Substitutions in a minibinder against a bacilliredoxin

The target was a BrxA/BrxB family bacilliredoxin from Acidobacteriota.

Target sequence: MSNYPENMVTPMRQELVQAGFMELMNSQQVEQALNQKGLTLLVVNSVCGCAAAGARPGVLHALKEGLKFDHLATVFAGMEKEATSKAREYFEGVSPTSPQAAILENGQLKFLMQRPDFLGRSPEEIASTLKKAYQDLARG

Starting binder sequence: HNMSKKQKKKAFEEIEEYTKEFFKELKKTEKKAKNAKSKKEARLAETDFEAIFLKLEFNVMMAIKKNQ

Predicted complex (target, then binder):
């Protein structure tokens, strides 16, 4: 059962969907999306102020600067609870927070940002963190 | 720019209502956690705690913004 009315979260969903993110609405969609070949950027979307001020604009800033992922996917914490829980099974043993941004390669977690990683940081700083992680994967 | 006296009173009244709803939801969520019969039910109750705090944060911020 969803924690928020849909009209509260609709603009937050659209912010990512309009940038090319596929919303994952159930466990099956999560399994199919996160096990695809290539690099996947997964955003665990949130009503959190740090998602609005940091995570969403930071992720979008990184994409505008030319970071190329094979797949863009998102789940919404507190709305699609089963999909979010399924996606978090790919994150090894950490206590999950929202928002989150994850890079997976061929279904395997390679990089994870959690709520503390967004707090007090500009979208540009967040994009820089994502860019560094992206470049490290390309080298390695 | 400072909010007027009327704007501050309006914002406070809205925040007070959101806080009352938050405590109702907190009590309900605590009961779910107490009555959880599986690890899955316990984890869902934990994520509900996060969600109701974030809901309060959002509504408080919007009440302040709306009354500026």
């Amino acid at each position: 059962m969803s924690n928020y009315p849909e009209n509260m979260v609709t603009p937050m969903r659209q912010e990512l969907v309009q940038a090319g993110f596929m919303e994952l609405m159930n466990s099956q969609q999560v399994e199919q999306a996160l096990n695809q070949k290539g690099l996947t950027l997964l955003v665990v979307n949130s009503v959190c102020g740090c998602a609005a001020a940091g995570a969403r604009p930071g992720v979008l800033h990184a994409l505008k600067e030319g970071l190329k992922f094979d797949h863009l996917a998102t789940v919404f914490a507190g709305m699609e609870k089963e999909a979010t829980s399924k996606a978090r099974e790919y994150f090894e043993g950490v206590s999950p927070t929202s928002p989150q941004a994850a890079i997976l390669e061929n279904g395997q977690l390679k990089f994870l940002m959690q709520r503390p990683d967004f707090l007090g940081r500009s979208p540009e700083e967040i994009a820089s963190t994502l860019k560094k992680a992206y470049q490290d994967l390309a080298r390695g | 720019h400072n909010m007027s006296k009327k704007q501050k009173k309006k914002a406070f009244e809205e925040i007070e209502e959101y806080t009352k709803e938050f405590f109702k939801e907190l009590k309900k969520t605590e009961k779910k956690a107490k009555n959880a019969k599986s690890k899955k039910e316990a984890r869902l109750a934990e994520t509900d705690f996060e969600a109701i705090f974030l809901k309060l944060e959002f509504n408080v911020m919007m009440a302040i913004k709306k009354n500026q």

Nothing was measured: all structures and effects on binding were computed.

The first mutant, D48W/E50H, was predicted to be strongly deleterious. On the binder's second helix, D48 had hydrogen-bonded to target N3 and formed a salt bridge with K81, while E50 had bonded to target S98 and paired with R115. The mutant could not be placed reliably on the target, perhaps because both complementary negative charges were gone.

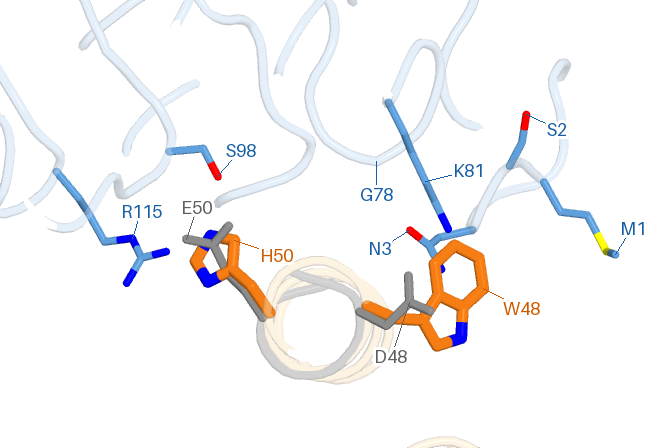
D48W/E50H overlaid on the earlier pose near target N3, K81, S98 and R115, with old side chains gray, new ones orange and target residues blue. Dashes in these pictures mark polar contacts in a single prediction; only those that persist from model to model count as bonds in the text.

E50D/A51Y was computed to be unfavorable against the starting design. Aspartate kept the charge but shortened its reach, and tyrosine added a ring where A51 had nestled against target N3 and Y4. Crowding was plausible, but the binding mode was uncertain.

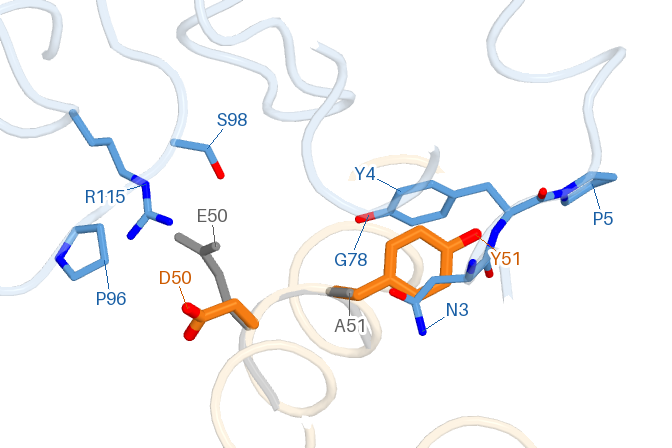
E50D/A51Y overlaid on the earlier pose near target N3, Y4, S98 and R115.

For K40N/K55W, the prediction was deleterious. Binder K40 had no persistent contact, whereas K55 had lain against target Y4. A rigid indole may have fitted there less easily than a flexible lysine, although no dependable complex emerged to show this.

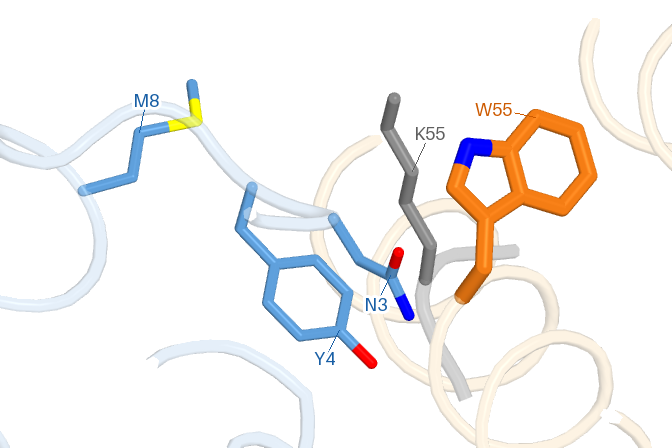
K55W beside target N3, Y4 and M8.

A51S/L54F was also computed to be unfavorable, with an unresolved placement. It added a hydroxyl beside target N3 and enlarged the leucine that had touched target C48. Either could have disturbed a close fit.

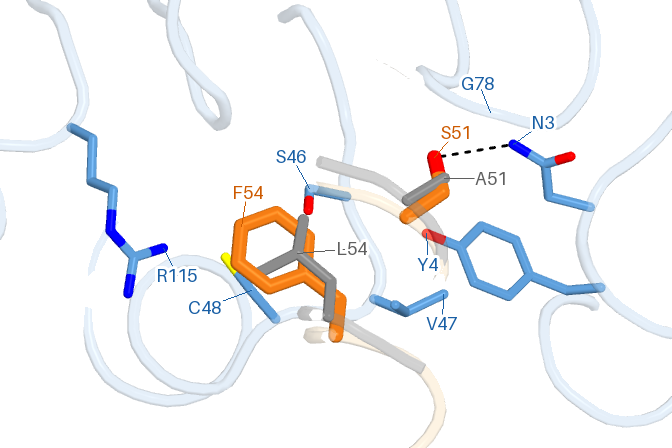
A51S/L54F near target N3, Y4, V47 and C48.

K55R/E57Y was predicted to be strongly deleterious. Arginine preserved the charge beside target Y4, but tyrosine replaced a carboxylate that had accepted a hydrogen bond from the backbone of target G49. No trustworthy pose showed which mattered more.

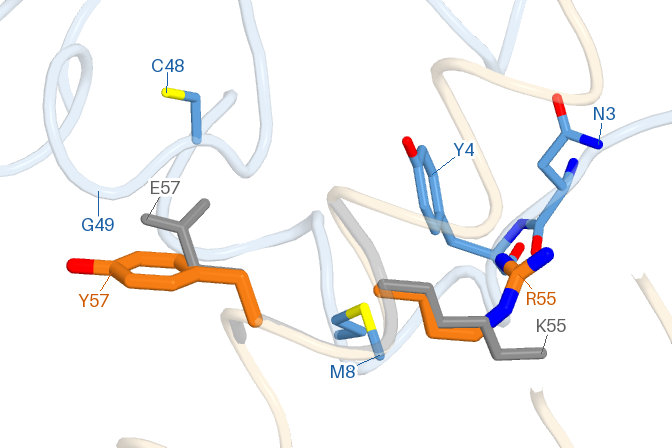
K55R/E57Y overlaid on the earlier pose near target Y4 and G49.

The triple mutant K40Y/E50D/A51L was computed to be very unfavorable and did not dock convincingly. Like the earlier E50D mutant, it enlarged binder A51, so the aspartate could not be judged apart from possible crowding at target N3 and Y4.

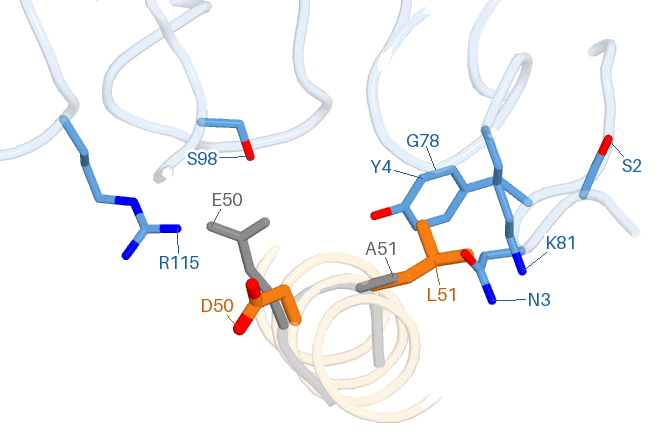
E50D and A51L overlaid on the earlier pose near target N3, Y4 and S98.

E50D/L54I was predicted to be strongly beneficial and replaced the starting design as the best design so far. D50 kept the hydrogen bonds to the side chain and backbone of target S98, touched T97, and formed a salt bridge with R88 instead of R115. I54 lay against both C48 and S98 of the target. Binder R43, L44 and E46 gained contacts with target E89, S85 and P96, respectively, while D48 lost its salt bridge and A51 loosened from N3 and Y4. The helix appeared to have settled toward the target's S85 region, although neither substitution could be credited alone.

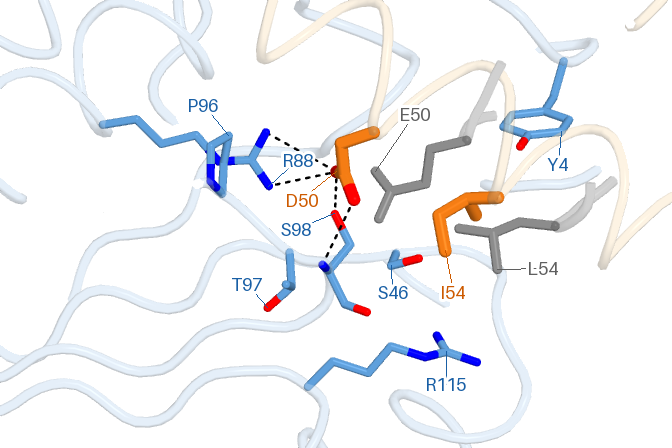
E50D/L54I among target R88, T97, S98 and R115.

Added to this design, A51R/K55F was computed to be highly unfavorable. Binder A51 had only grazed target N3, Y4 and G78, while K55 had rested on N3 and Y4, with a backbone hydrogen bond to Y4. The pose became uncertain, possibly because arginine needed more room than the alanine had left.

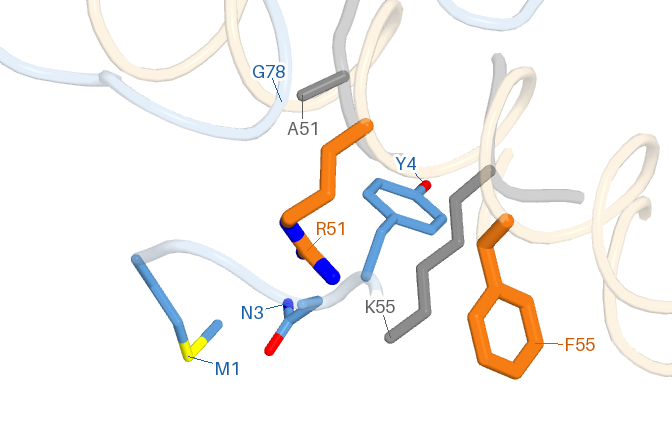
A51R/K55F beside target N3, Y4 and G78.

A strongly deleterious effect was predicted for I54F/K55R, which also lacked a reliable placement. Phenylalanine may have been too large for the space I54 had occupied by target C48 and S98. However, K55R had likewise appeared in an earlier unfavorable mutant and could have contributed.

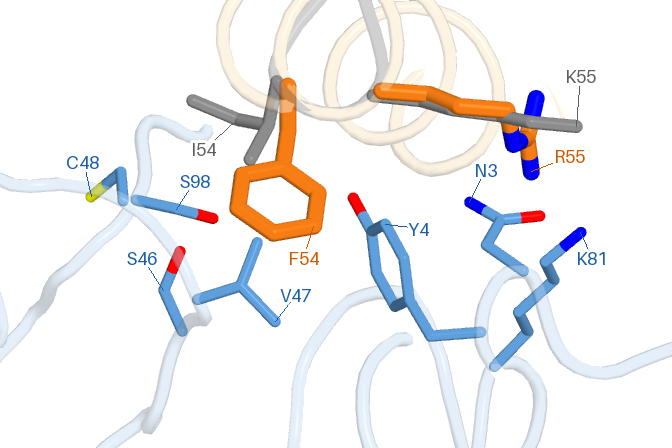
I54F/K55R overlaid on the earlier pose near target Y4, C48 and S98.

E17K/A42K/I54V was predicted to be beneficial and became the best design so far. Binder positions 17, on the first helix, and 42, on the second, had no lasting target contact before or after. Valine, one carbon smaller than isoleucine, only brushed target Y4, S46, V47, C48, S98 and R115. Tight packing at position 54 thus seemed dispensable, but the contacts did not explain the gain.

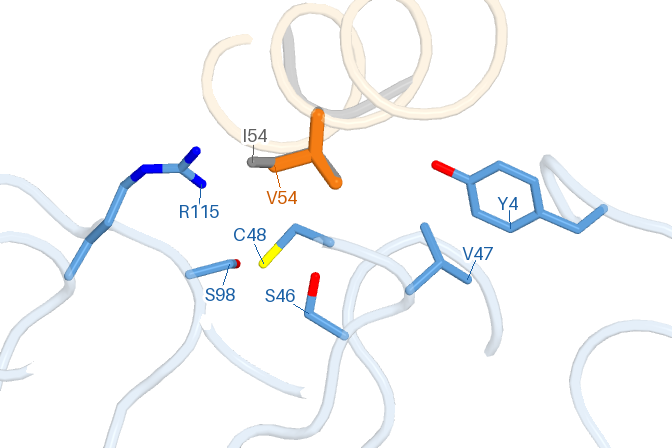
I54V among target Y4, S46, V47, C48, S98 and R115.

On this new background, R43E/E46I was computed to be very unfavorable. Binder R43 had lain along target S85, R88 and E89 and hydrogen-bonded to the backbones of R88, F91 and V94, while E46 had rested on P96. Glutamate could not donate those bonds and may have been repelled by target E89, though the mutant's position remained in doubt.

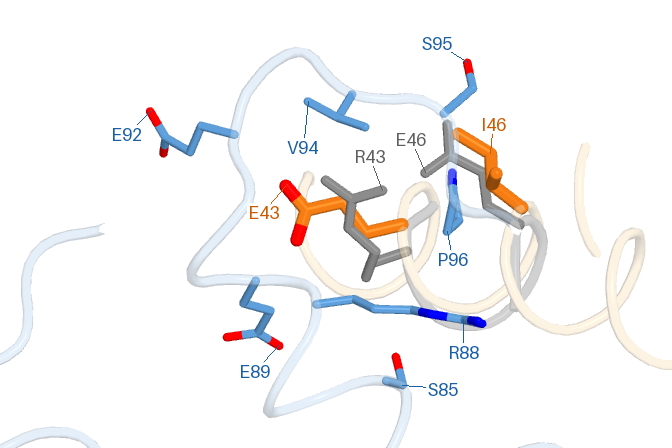
R43E/E46I overlaid on the earlier pose near target R88, E89 and P96.

R43S/A45V was predicted to be beneficial and was carried forward as the best design so far. Serine traded the arginine's extensive contacts for hydrogen bonds to the side chain and backbone of target S85. Binder K39 now lay against target E89 and bonded to its backbone, while position 45 stayed out of contact. A small polar residue at 43 may have let the helices meet more comfortably, although valine's preference for burial could also have affected the binder's own packing.

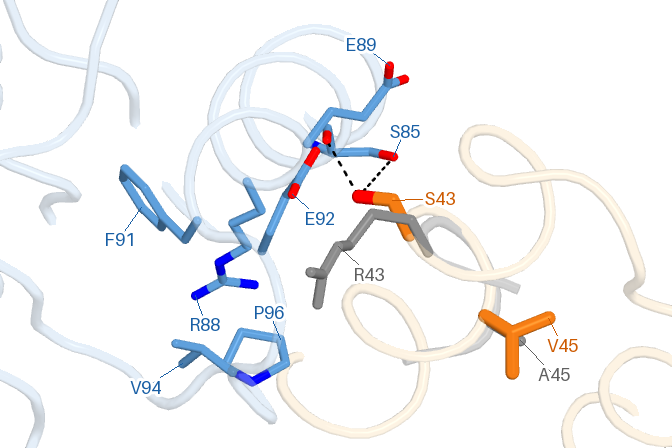
R43S/A45V near target S85, R88 and E89.

E46R/V54E/K55H was computed to be unfavorable despite its new contacts. R46 still touched target P96, and E54 hydrogen-bonded to target Y4 and S46. H55 exchanged the lysine's contact with target N3 for contacts with M1, S2 and Y4, and binder E25 also reached M1. However, binder K32 came close to the similarly charged target K81. That repulsion, or the cost of stripping water from E54, may have outweighed the added bonds.

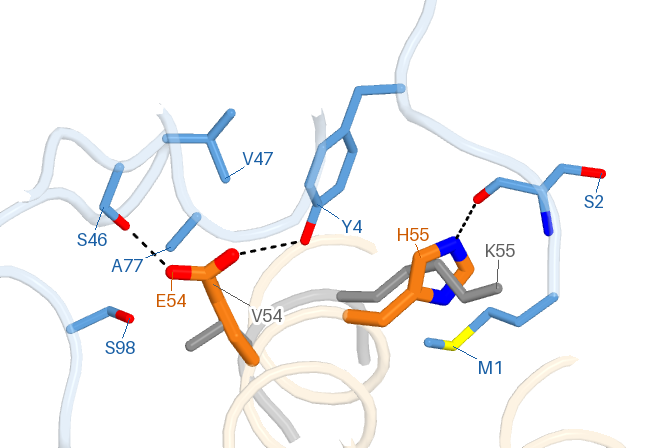
V54E and K55H near target M1, S2, Y4 and S46.

K40L/E46D was predicted to be strongly deleterious, and its binding mode was undetermined. Binder K40 had made only glancing contact with target S85 and E89, but leucine removed a positive charge near that glutamate. The shorter aspartate may also have covered target P96 less well than E46 had.

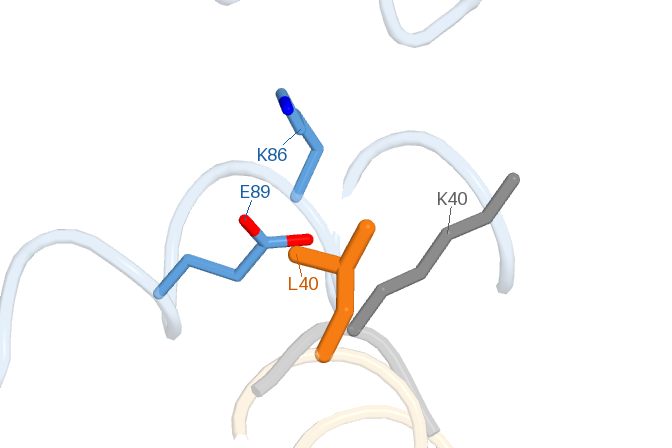
K40L overlaid on the earlier pose near target K86 and E89.

The computed effect of E46K/E57G was very unfavorable, again without a credible pose. Lysine reversed the charge beside target P96. Glycine removed the side chain that by now formed a salt bridge with target R115, and its flexibility may have weakened the binder's helix.

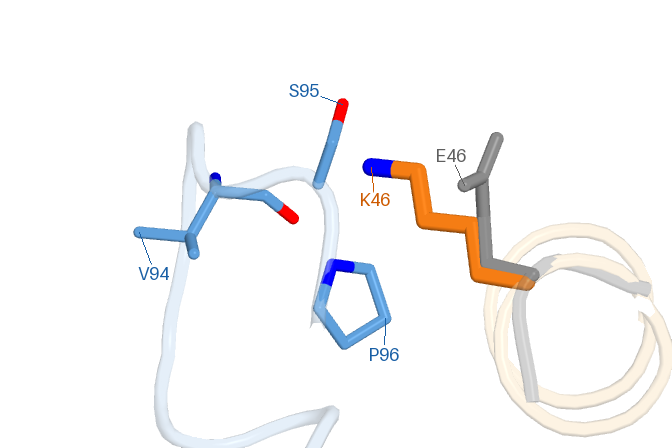
E46K overlaid on the earlier pose near target V94, S95 and P96.

S43A/L44N/F58W was predicted to be highly deleterious. It removed the serine hydroxyl and the leucine surface that had met target S85, and enlarged the ring lying on target Y4, M8 and V47. Both ends of the interface were altered, and the uncertain complex left the cause open.

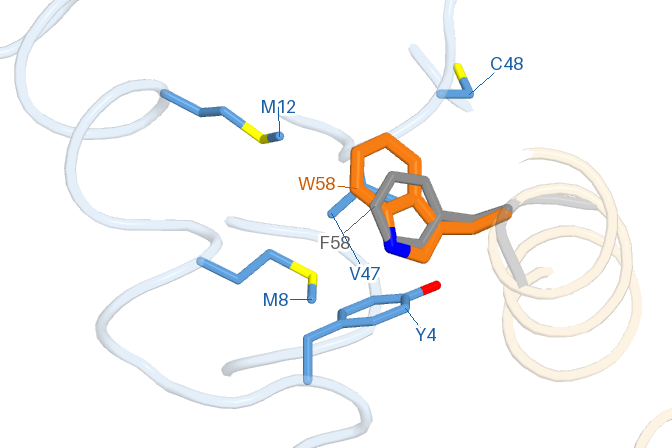
F58W overlaid on the earlier pose near target Y4, M8 and V47.

E30Y/K40R/F58Y was computed to be strongly unfavorable. Binder position 30 remained out of contact, R40 skimmed target E82 and E89, and Y58 kept the phenylalanine's partners, Y4, M8 and V47. Yet binder S43 and L44 each lost a hydrogen bond to target S85, suggesting that modest changes elsewhere had unsettled this patch.

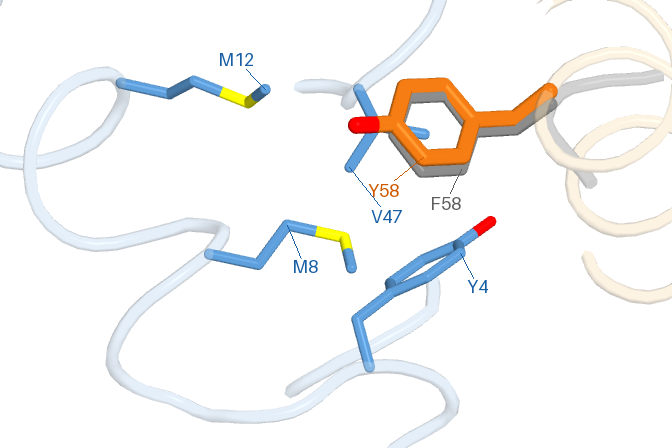
F58Y against target Y4, M8, M12 and V47.

For E46L/T47N/K55S, a strongly deleterious effect was predicted. L46 still lay on target P96. Binder T47 had fitted against target T84 and S85 and hydrogen-bonded to R88, whereas N47 bonded to S85 and R88 without that close fit. S55 gave up the lysine's contact with target N3 and made a backbone bond to Y4. Binder K39 also left target E89, and S43 lost its bond to the S85 backbone, losses that the new bonds apparently did not repay.

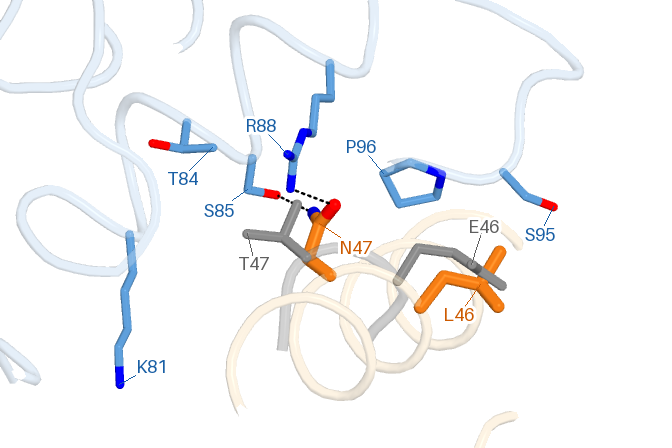
E46L and T47N near target T84, S85, R88 and P96.

The best design overall was the one reached with R43S/A45V. It carried E17K/A42K/R43S/A45V/E50D/L54V relative to the start, was predicted to be much more favorable, and had a confidently modelled interface.

Final binder sequence: HNMSKKQKKKAFEEIEKYTKEFFKELKKTEKKAKNAKSKKEKSLVETDFDAIFVKLEFNVMMAIKKNQ

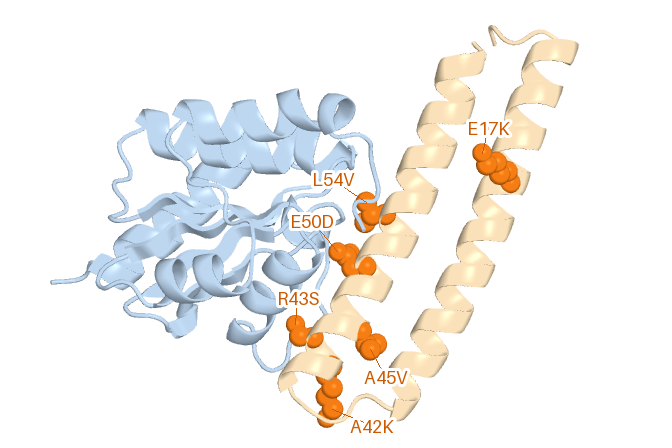
The final complex, with the target pale blue, the binder pale orange and side chains that differ from the start as orange spheres.

The predictions favored a single binder helix spanning polar and hydrophobic patches of the target. At one end, K39 met target E89 and paired with E92, while a small hydroxyl side chain at 43, leucine at 44 and threonine at 47 gathered around target S85. In the middle, E46 covered target P96, and a short acid at 50 joined R88 and S98. At the other end, K55 rested on target N3, an acid at 57 paired with R115, and phenylalanine at 58 covered Y4, M8 and V47. A compact aliphatic residue was favored at 54, as was retaining alanine at 51.

The predictions disfavored mutants with added bulk at binder positions 51 or 58, a ring or charge at 54, replacements of K40, E46, K55 or E57, or weakened bonding to target S85. Because the substitutions came in groups, these preferences remained inferences about combinations rather than rules for single residues.